# A nanobody against a Butyrivibrio ATPase

The surface covered by this nanobody lay near the C-terminus of an ATPase from an unclassified Butyrivibrio. It comprised two helical stretches, a strand and nearby loops, and displayed many aliphatic and aromatic side chains. All structures and binding outcomes here were computed by a prediction model, and none was measured experimentally.

Target sequence: MTDYFYTRKEQLEKLLSKYEFEACKLPDGTLAIYNNGARCYHHTKTKEGKSTRSYIPKENYDLVRKLARKTLLLDNIRDAKNELAAIKAYLKVRKKCRYNDILSKNSPYLQFLSPQFAWLDDDGYESNPNHPEALIIKAPKGQFVRSKSEAIIAYALFENHLSYQYEAKQIIDNIIVYPDFSIRHPGNGKTYIWEHFGLADQITYQNSMTSKIRNYINAGYVPGDNLILTFETKDCPLDISYVHTLIQYHFGPFENRI

Starting nanobody: EVQLLESGGGEVQPGGSLRLSCAASGFTLRPLPMSWYRQAPGKQREWVSVIYPGGFTLYAESVKGRFTISRDNAKNTLYLQMSSLRAEDTAVYYCTSVGPPAGGGGRPKLYWGQGTLVTVKP

Here is the predicted structure of the unmutated complex.
Amino acid sequence: MTDYFYTRKEQLEKLLSKYEFEACKLPDGTLAIYNNGARCYHHTKTKEGKSTRSYIPKENYDLVRKLARKTLLLDNIRDAKNELAAIKAYLKVRKKCRYNDILSKNSPYLQFLSPQFAWLDDDGYESNPNHPEALIIKAPKGQFVRSKSEAIIAYALFENHLSYQYEAKQIIDNIIVYPDFSIRHPGNGKTYIWEHFGLADQITYQNSMTSKIRNYINAGYVPGDNLILTFETKDCPLDISYVHTLIQYHFGPFENRI
Amino acid sequence: EVQLLESGGGEVQPGGSLRLSCAASGFTLRPLPMSWYRQAPGKQREWVSVIYPGGFTLYAESVKGRFTISRDNAKNTLYLQMSSLRAEDTAVYYCTSVGPPAGGGGRPKLYWGQGTLVTVKP
């Protein structure tokens, strides 16, 4: 949700360090300009704090340029500090609200809200009975999944507080399927499917993969909309940054609001 | 500025071929899936094809075996090769991609091209 604001915060912190370093190299004091630039003065303070003003003759206008640059730089520093302060306040407020979300899994309010906000059950659903020996990789909610890539996706869904089920039985067009993830979309209450294919370059796997995808498409699921597909090959492993992009695109933080 | 610009539409006889292009500017296509959609007059927009990072492709049943999606990363361009065209393929064709947030803030955005018209004469 807040990847932009964390990134911008870091950018502003770097920018401020650069600007403050540059400002330290410039002359002490300020520039005063009179008569539309005809006369320029250097305002300084003594060790005792007394203000002084010195006329800058034309042959010393390098000092005028340096003082003018310092004025611009100090203004940019002030602006960047104001933006940084606003971002820090925003992140503090959003972090607090996130922990108090009425739509969170254990909220006592869920029982009184529309069924479209109901979280999917974490247990008690029928799951894929095939090859239980392959369920060896730890995932959130005390579950085990079949691959590290599935765990990465599950962890990303969990960290973003999305309601999902791993390998839950679904019946689509009278065909039983076990999607890797069935996700309740928080904004519209519809079930989204996320399938990850970790062996997409293996010929023996491609027929099963293609048949499964065709079943979803024939049932009205649309790749890139309510059908999220990710593919992995030996030469193209799962990109964690791409997983986060898909989550923000499909389920972004503003999609949790009524 | 992020833009997707389709070209290559036109009129064709049944059974004919066309190649659509979609040039992207303002971002790099390679790490993201790219899609083609189409909208016939008076109908809802429908998904046609998608190409994923790593080269995996999918097609709507109505076009499978006749259309081929591809991309050229050096030209930052998506293609749709259409063959064995039918009257029901008449539509405005759009390319899409998820891309960077607009205005430097918010979440990733779905970008659409302006569309290119394909007309298959009866």

Of the nanobody's three binding loops, CDR1 and CDR3 met the target helix bearing Y242 and Y249, while CDR2 covered a hydrophobic patch around target I213 and F231. Binder framework residue W47 rested on target I217, V222 and P223. Each candidate was made from, and compared with, the baseline, meaning the best design up to that point.

## Contacts across the three loops

The first candidate carried L32->I in CDR1, where leucine lay against target Y242. Predicted binding was essentially unchanged, and leucine stayed. Isoleucine made no lasting target contact, suggesting that this contact with Y242 contributed little in the starting design.

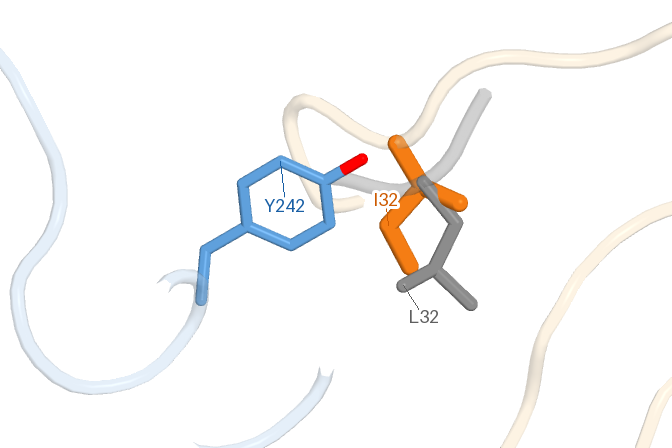
L32->I beside target Y242, with the old side chain in gray, the new one in orange and the target residue in blue. Each close-up shows one of several predicted models, with close polar atoms joined by dashes; only those that persist from model to model count as bonds in the text.

In CDR2, F56->D replaced a ring that rested on target M209, I213 and F231. The modelled interaction became far weaker, and the mutation was dropped. The nanobody could no longer be placed with confidence. A likely reason was that aspartate offered little nonpolar surface and carried a charge that is costly to bury.

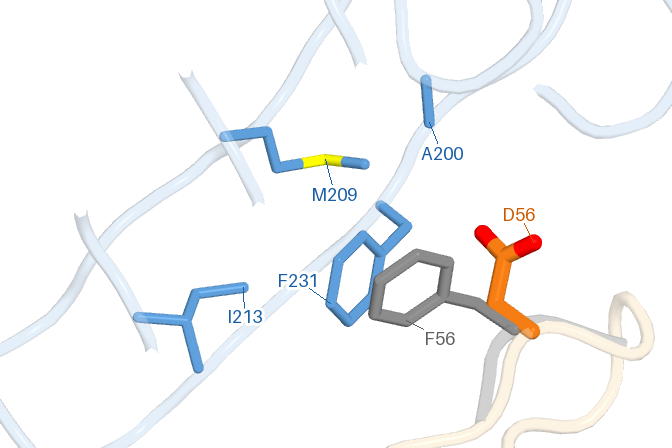
F56->D, overlaid on the earlier pose, with target A200, M209, I213 and F231.

L110->V shortened a CDR3 side chain that touched target Y249. This was predicted to diminish binding, so leucine remained. The resulting pose was too uncertain for contacts to be read, though valine may have lacked the reach to cover the tyrosine ring.

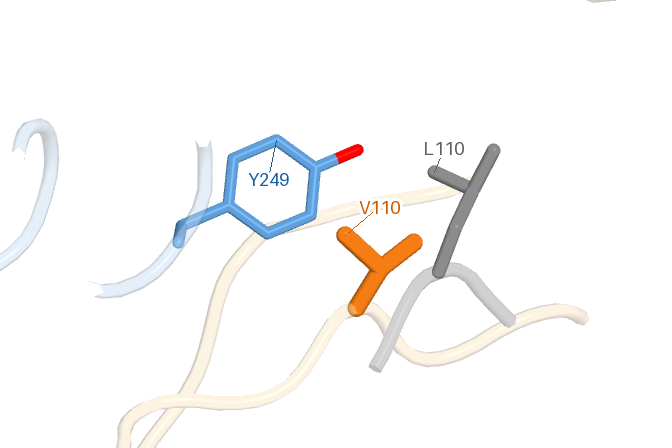
L110->V beside target Y249.

## Along CDR3

G99->V added a side chain at a binder position with no persistent target contact. The modelled interaction got stronger, and this candidate became the baseline. Valine made no persistent contact either, so contacts did not explain the gain. Replacing flexible glycine may have steadied the loop.

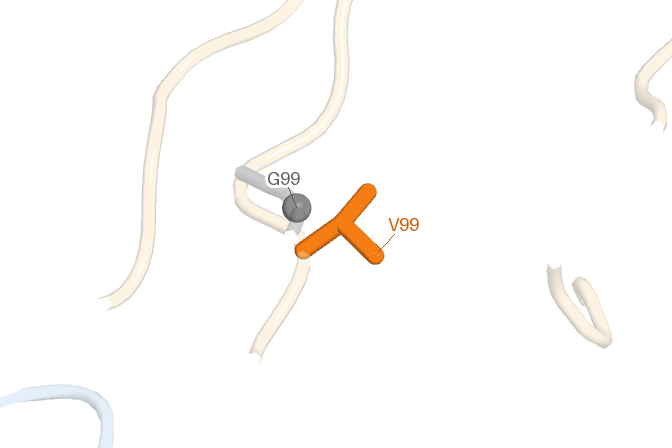
G99->V, with no target residue near enough to be shown.

Next door, V98->I enlarged a binder residue that leaned on target Y249. Predicted binding improved, and isoleucine joined V99 in the baseline. It still met Y249, and its extra carbon probably filled the space beside the ring more fully.

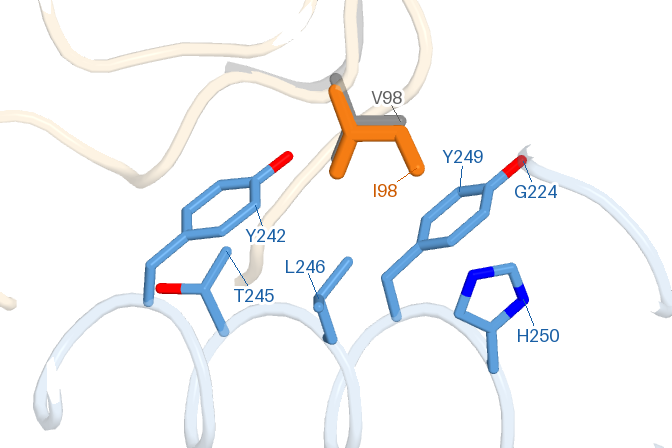
V98->I among target G224, Y242, T245, L246, Y249 and H250.

Binder P108 lay across target T245, Q248 and Y249 before the mutation P108->A. The change weakened the modelled interaction, and the candidate was set aside. Alanine reached only Y249, so the loss of proline's broader contact with the helix plausibly explained the cost in this setting.

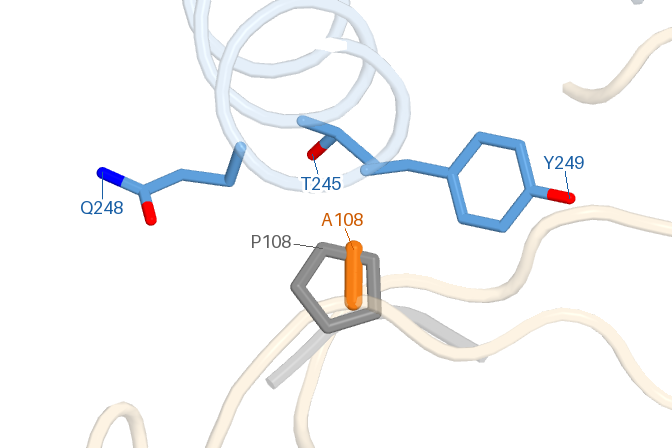
P108->A with target T245, Q248 and Y249.

## The hydrophobic patch and the interface margins

P31->K introduced a charge at a CDR1 position that had no stable contact with the target. It made little difference to predicted binding and was not kept. Lysine also found no partner, and a new hydrogen bond from binder R107 to the backbone of target G252 brought no evident net benefit.

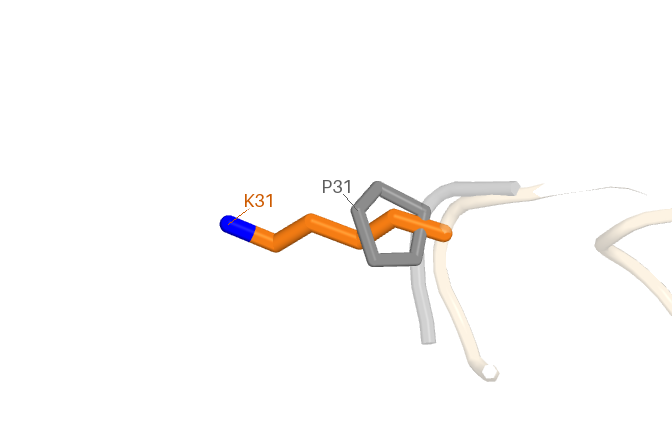
P31->K, with no target residue close enough to appear.

One candidate combined Y52->W and F56->L in CDR2. The tyrosine had touched target L229 and F231, and the phenylalanine M209, I213 and F231. Together the mutations were predicted to diminish binding, and neither was retained. W52 kept the tyrosine's partners, while L56 exchanged target I213 for A200. The pose shifted, with binder Y37 gaining a hydrogen bond to the target P223 backbone and binder W47 losing target V222. Shape therefore seemed to matter as well as hydrophobicity, although neither mutation could be blamed individually.

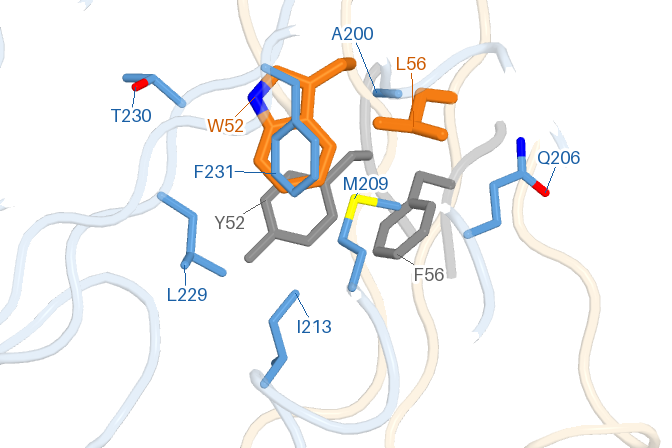
Y52->W and F56->L amid target residues including A200, M209, I213, L229 and F231.

In CDR3, P100->Y replaced a proline resting on target T245. The modelled interaction got weaker, leaving the baseline as it was. Tyrosine still touched T245, and binder R107 gained a hydrogen bond to the target G252 backbone. These contacts did not account for the decline; proline may have supported a favorable loop shape.

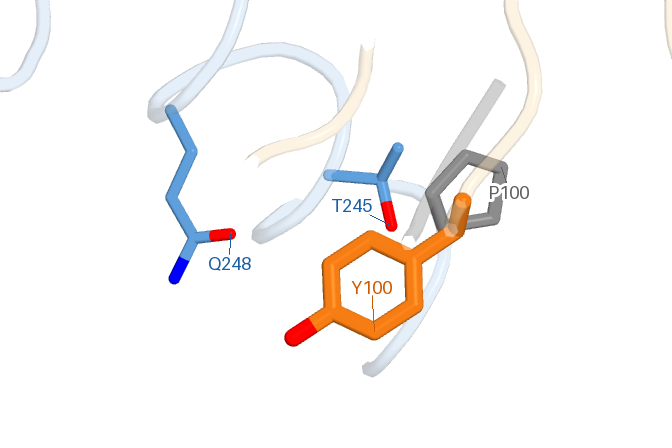
P100->Y near target T245 and Q248.

L58->S put a small polar residue in CDR2 where leucine contacted target I213. Predicted binding fell sharply, and leucine was kept. Serine only grazed target I213 and I217, and binder W47 lost its contact with target V222. The leucine's nonpolar bulk probably both covered the helix and supported the neighboring framework contacts.

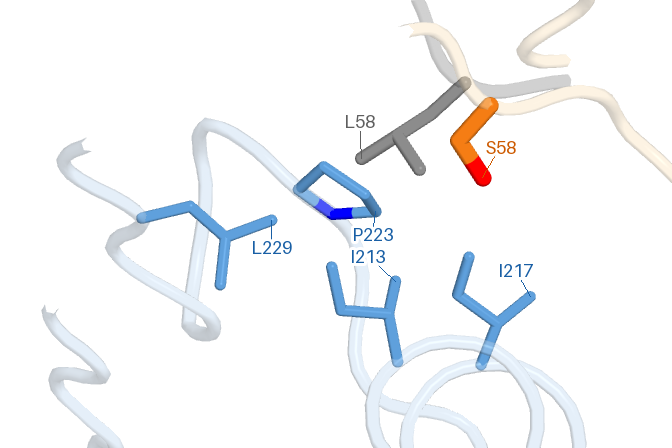
L58->S with target I213, I217, P223 and L229.

P33->G removed a CDR1 ring that sat against target Y242. The modelled interaction held about level, so the baseline stood. Glycine's backbone formed a hydrogen bond to Y242, binder P53 came against the same tyrosine, and binder R107 hydrogen-bonded to the target Y249 backbone. These additions may have offset the missing ring.

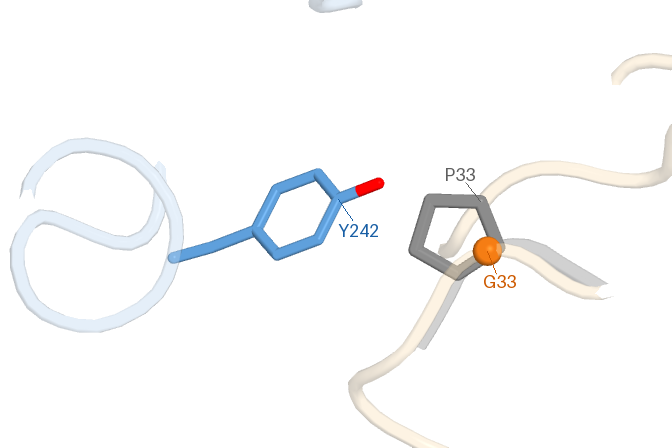
P33->G beside target Y242.

Y52->M exchanged the CDR2 ring spanning target L229 and F231 for a flexible chain. The result was a weaker modelled interaction, and tyrosine stayed. Methionine touched only F231, while binder F56 traded target I213 for A200. The tyrosine perhaps helped position F56 as well as covering the strand.

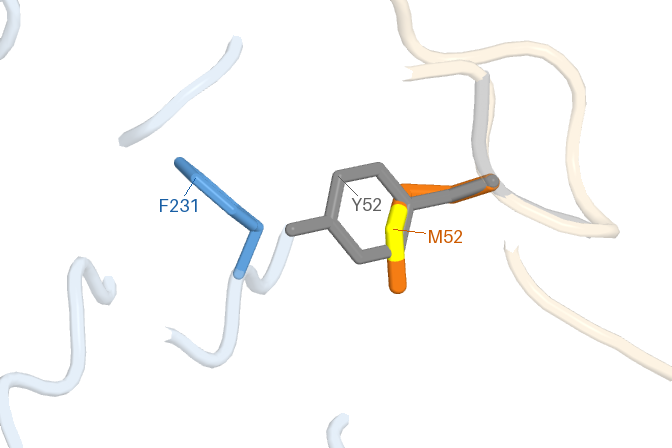
Y52->M beside target F231, with the earlier binder superimposed on the new pose.

## The helix bearing Y242 and Y249

P33->M and P108->A together replaced two binder prolines, the first touching target Y242 and the second T245, Q248 and Y249. The pair was predicted to boost binding, and both entered the baseline. M33 now met target G224, while A108 touched only Y249. Binder L32 gained target T245 as binder P100 lost it, binder V50 reached target P223, and binder R107 gained a hydrogen bond to the Y249 backbone. Because P108->A alone had been unfavorable on the same baseline, methionine probably drove the gain by reaching the target loop. Whether it needed the alanine was not tested.

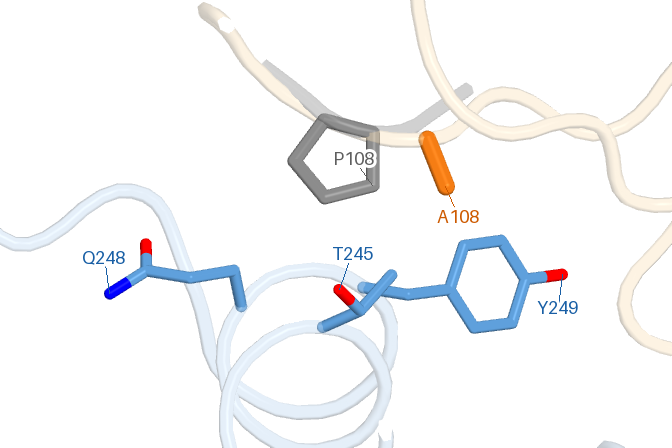
P108->A, one mutation of the pair, with target T245, Q248 and Y249.

Another candidate paired L32->P with G104->F. Binder L32 now lay against target Y242 and T245, whereas G104 in CDR3 had no regular partner. The modelled interaction weakened greatly, and both mutations were discarded. Neither new residue held a target contact. Binder P100 regained T245, but binder R107 lost its hydrogen bonds to the target Q248 and Y249 backbones and its packing against G252. Either mutation could have distorted a loop, and their effects could not be separated.

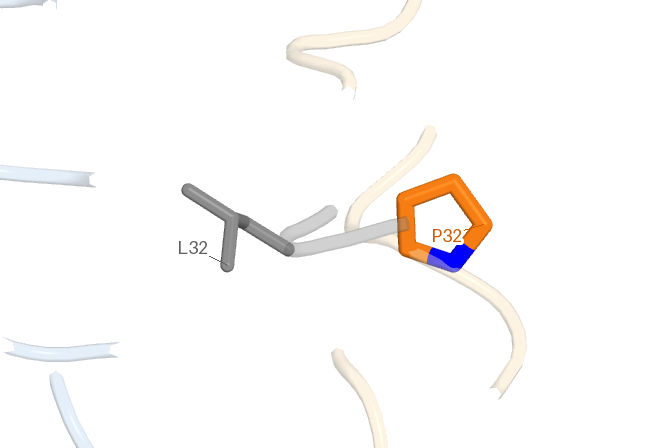
L32->P, with the earlier binder superimposed on the new pose and no target residue near enough to be shown.

R107->K and L110->Q changed CDR3 at two sites. The arginine had hydrogen-bonded to the backbones of target Q248, Y249 and G252 while lying against Q248 and G252, and the leucine had rested on Y249. A large drop in predicted binding followed, and the baseline was retained. Lysine merely brushed target Q248, G252 and P253. Glutamine kept contact with Y249 and added a hydrogen bond to it, and binder P100 returned to target T245. Lysine probably could not reproduce the spread of hydrogen bonds offered by arginine's guanidinium group, although the more polar residue at 110 may also have contributed.

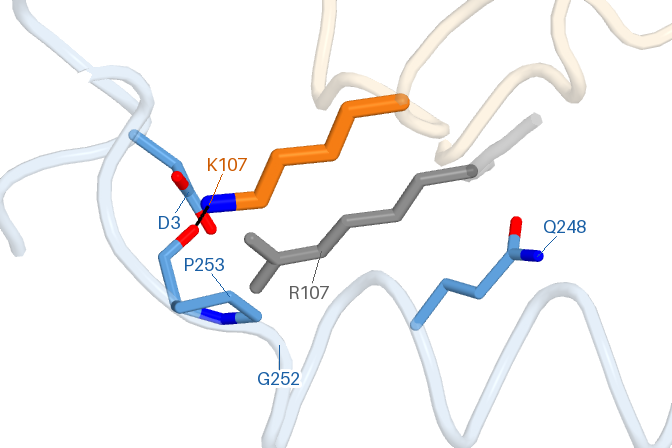
R107->K near target D3, Q248, G252 and P253, with the earlier binder superimposed on the new pose.

## The interface as a whole

The best design carried P33->M, V98->I, G99->V and P108->A. Its modelled interaction was far stronger than that of the starting nanobody, and its interface was predicted with confidence.

Final nanobody: EVQLLESGGGEVQPGGSLRLSCAASGFTLRPLMMSWYRQAPGKQREWVSVIYPGGFTLYAESVKGRFTISRDNAKNTLYLQMSSLRAEDTAVYYCTSIVPPAGGGGRAKLYWGQGTLVTVKP

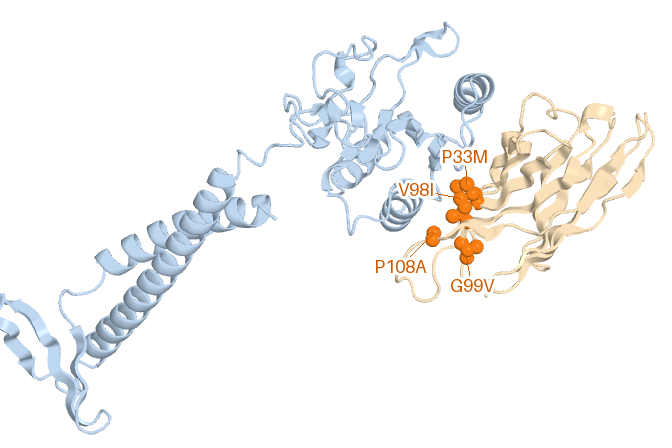
The final complex, with the target in pale blue, the binder in pale orange and the mutated side chains as orange spheres.

Over the target's hydrophobic patch, the predictions favored well-fitted, largely nonpolar side chains: aromatic Y52 and F56 and aliphatic L58 on the binder, accompanied by W47 and V50. Around target Y249, they favored binder I98 and L110, with R107 hydrogen-bonding to the backbone at the helix end. They also preferred valine to glycine at binder position 99, and methionine at 33 in the company of A108.

The predictions argued against small charged or polar residues at binder positions 56 and 58, methionine at 52, a shorter side chain at 110, tyrosine at 100, and alanine at 108 on its own. They also disfavored the pairs W52 with L56, P32 with F104, and K107 with Q110. Overall, they favored keeping the CDR2 packing and the arginine's hydrogen bonds intact while refining the nonpolar fit of CDR1 and CDR3.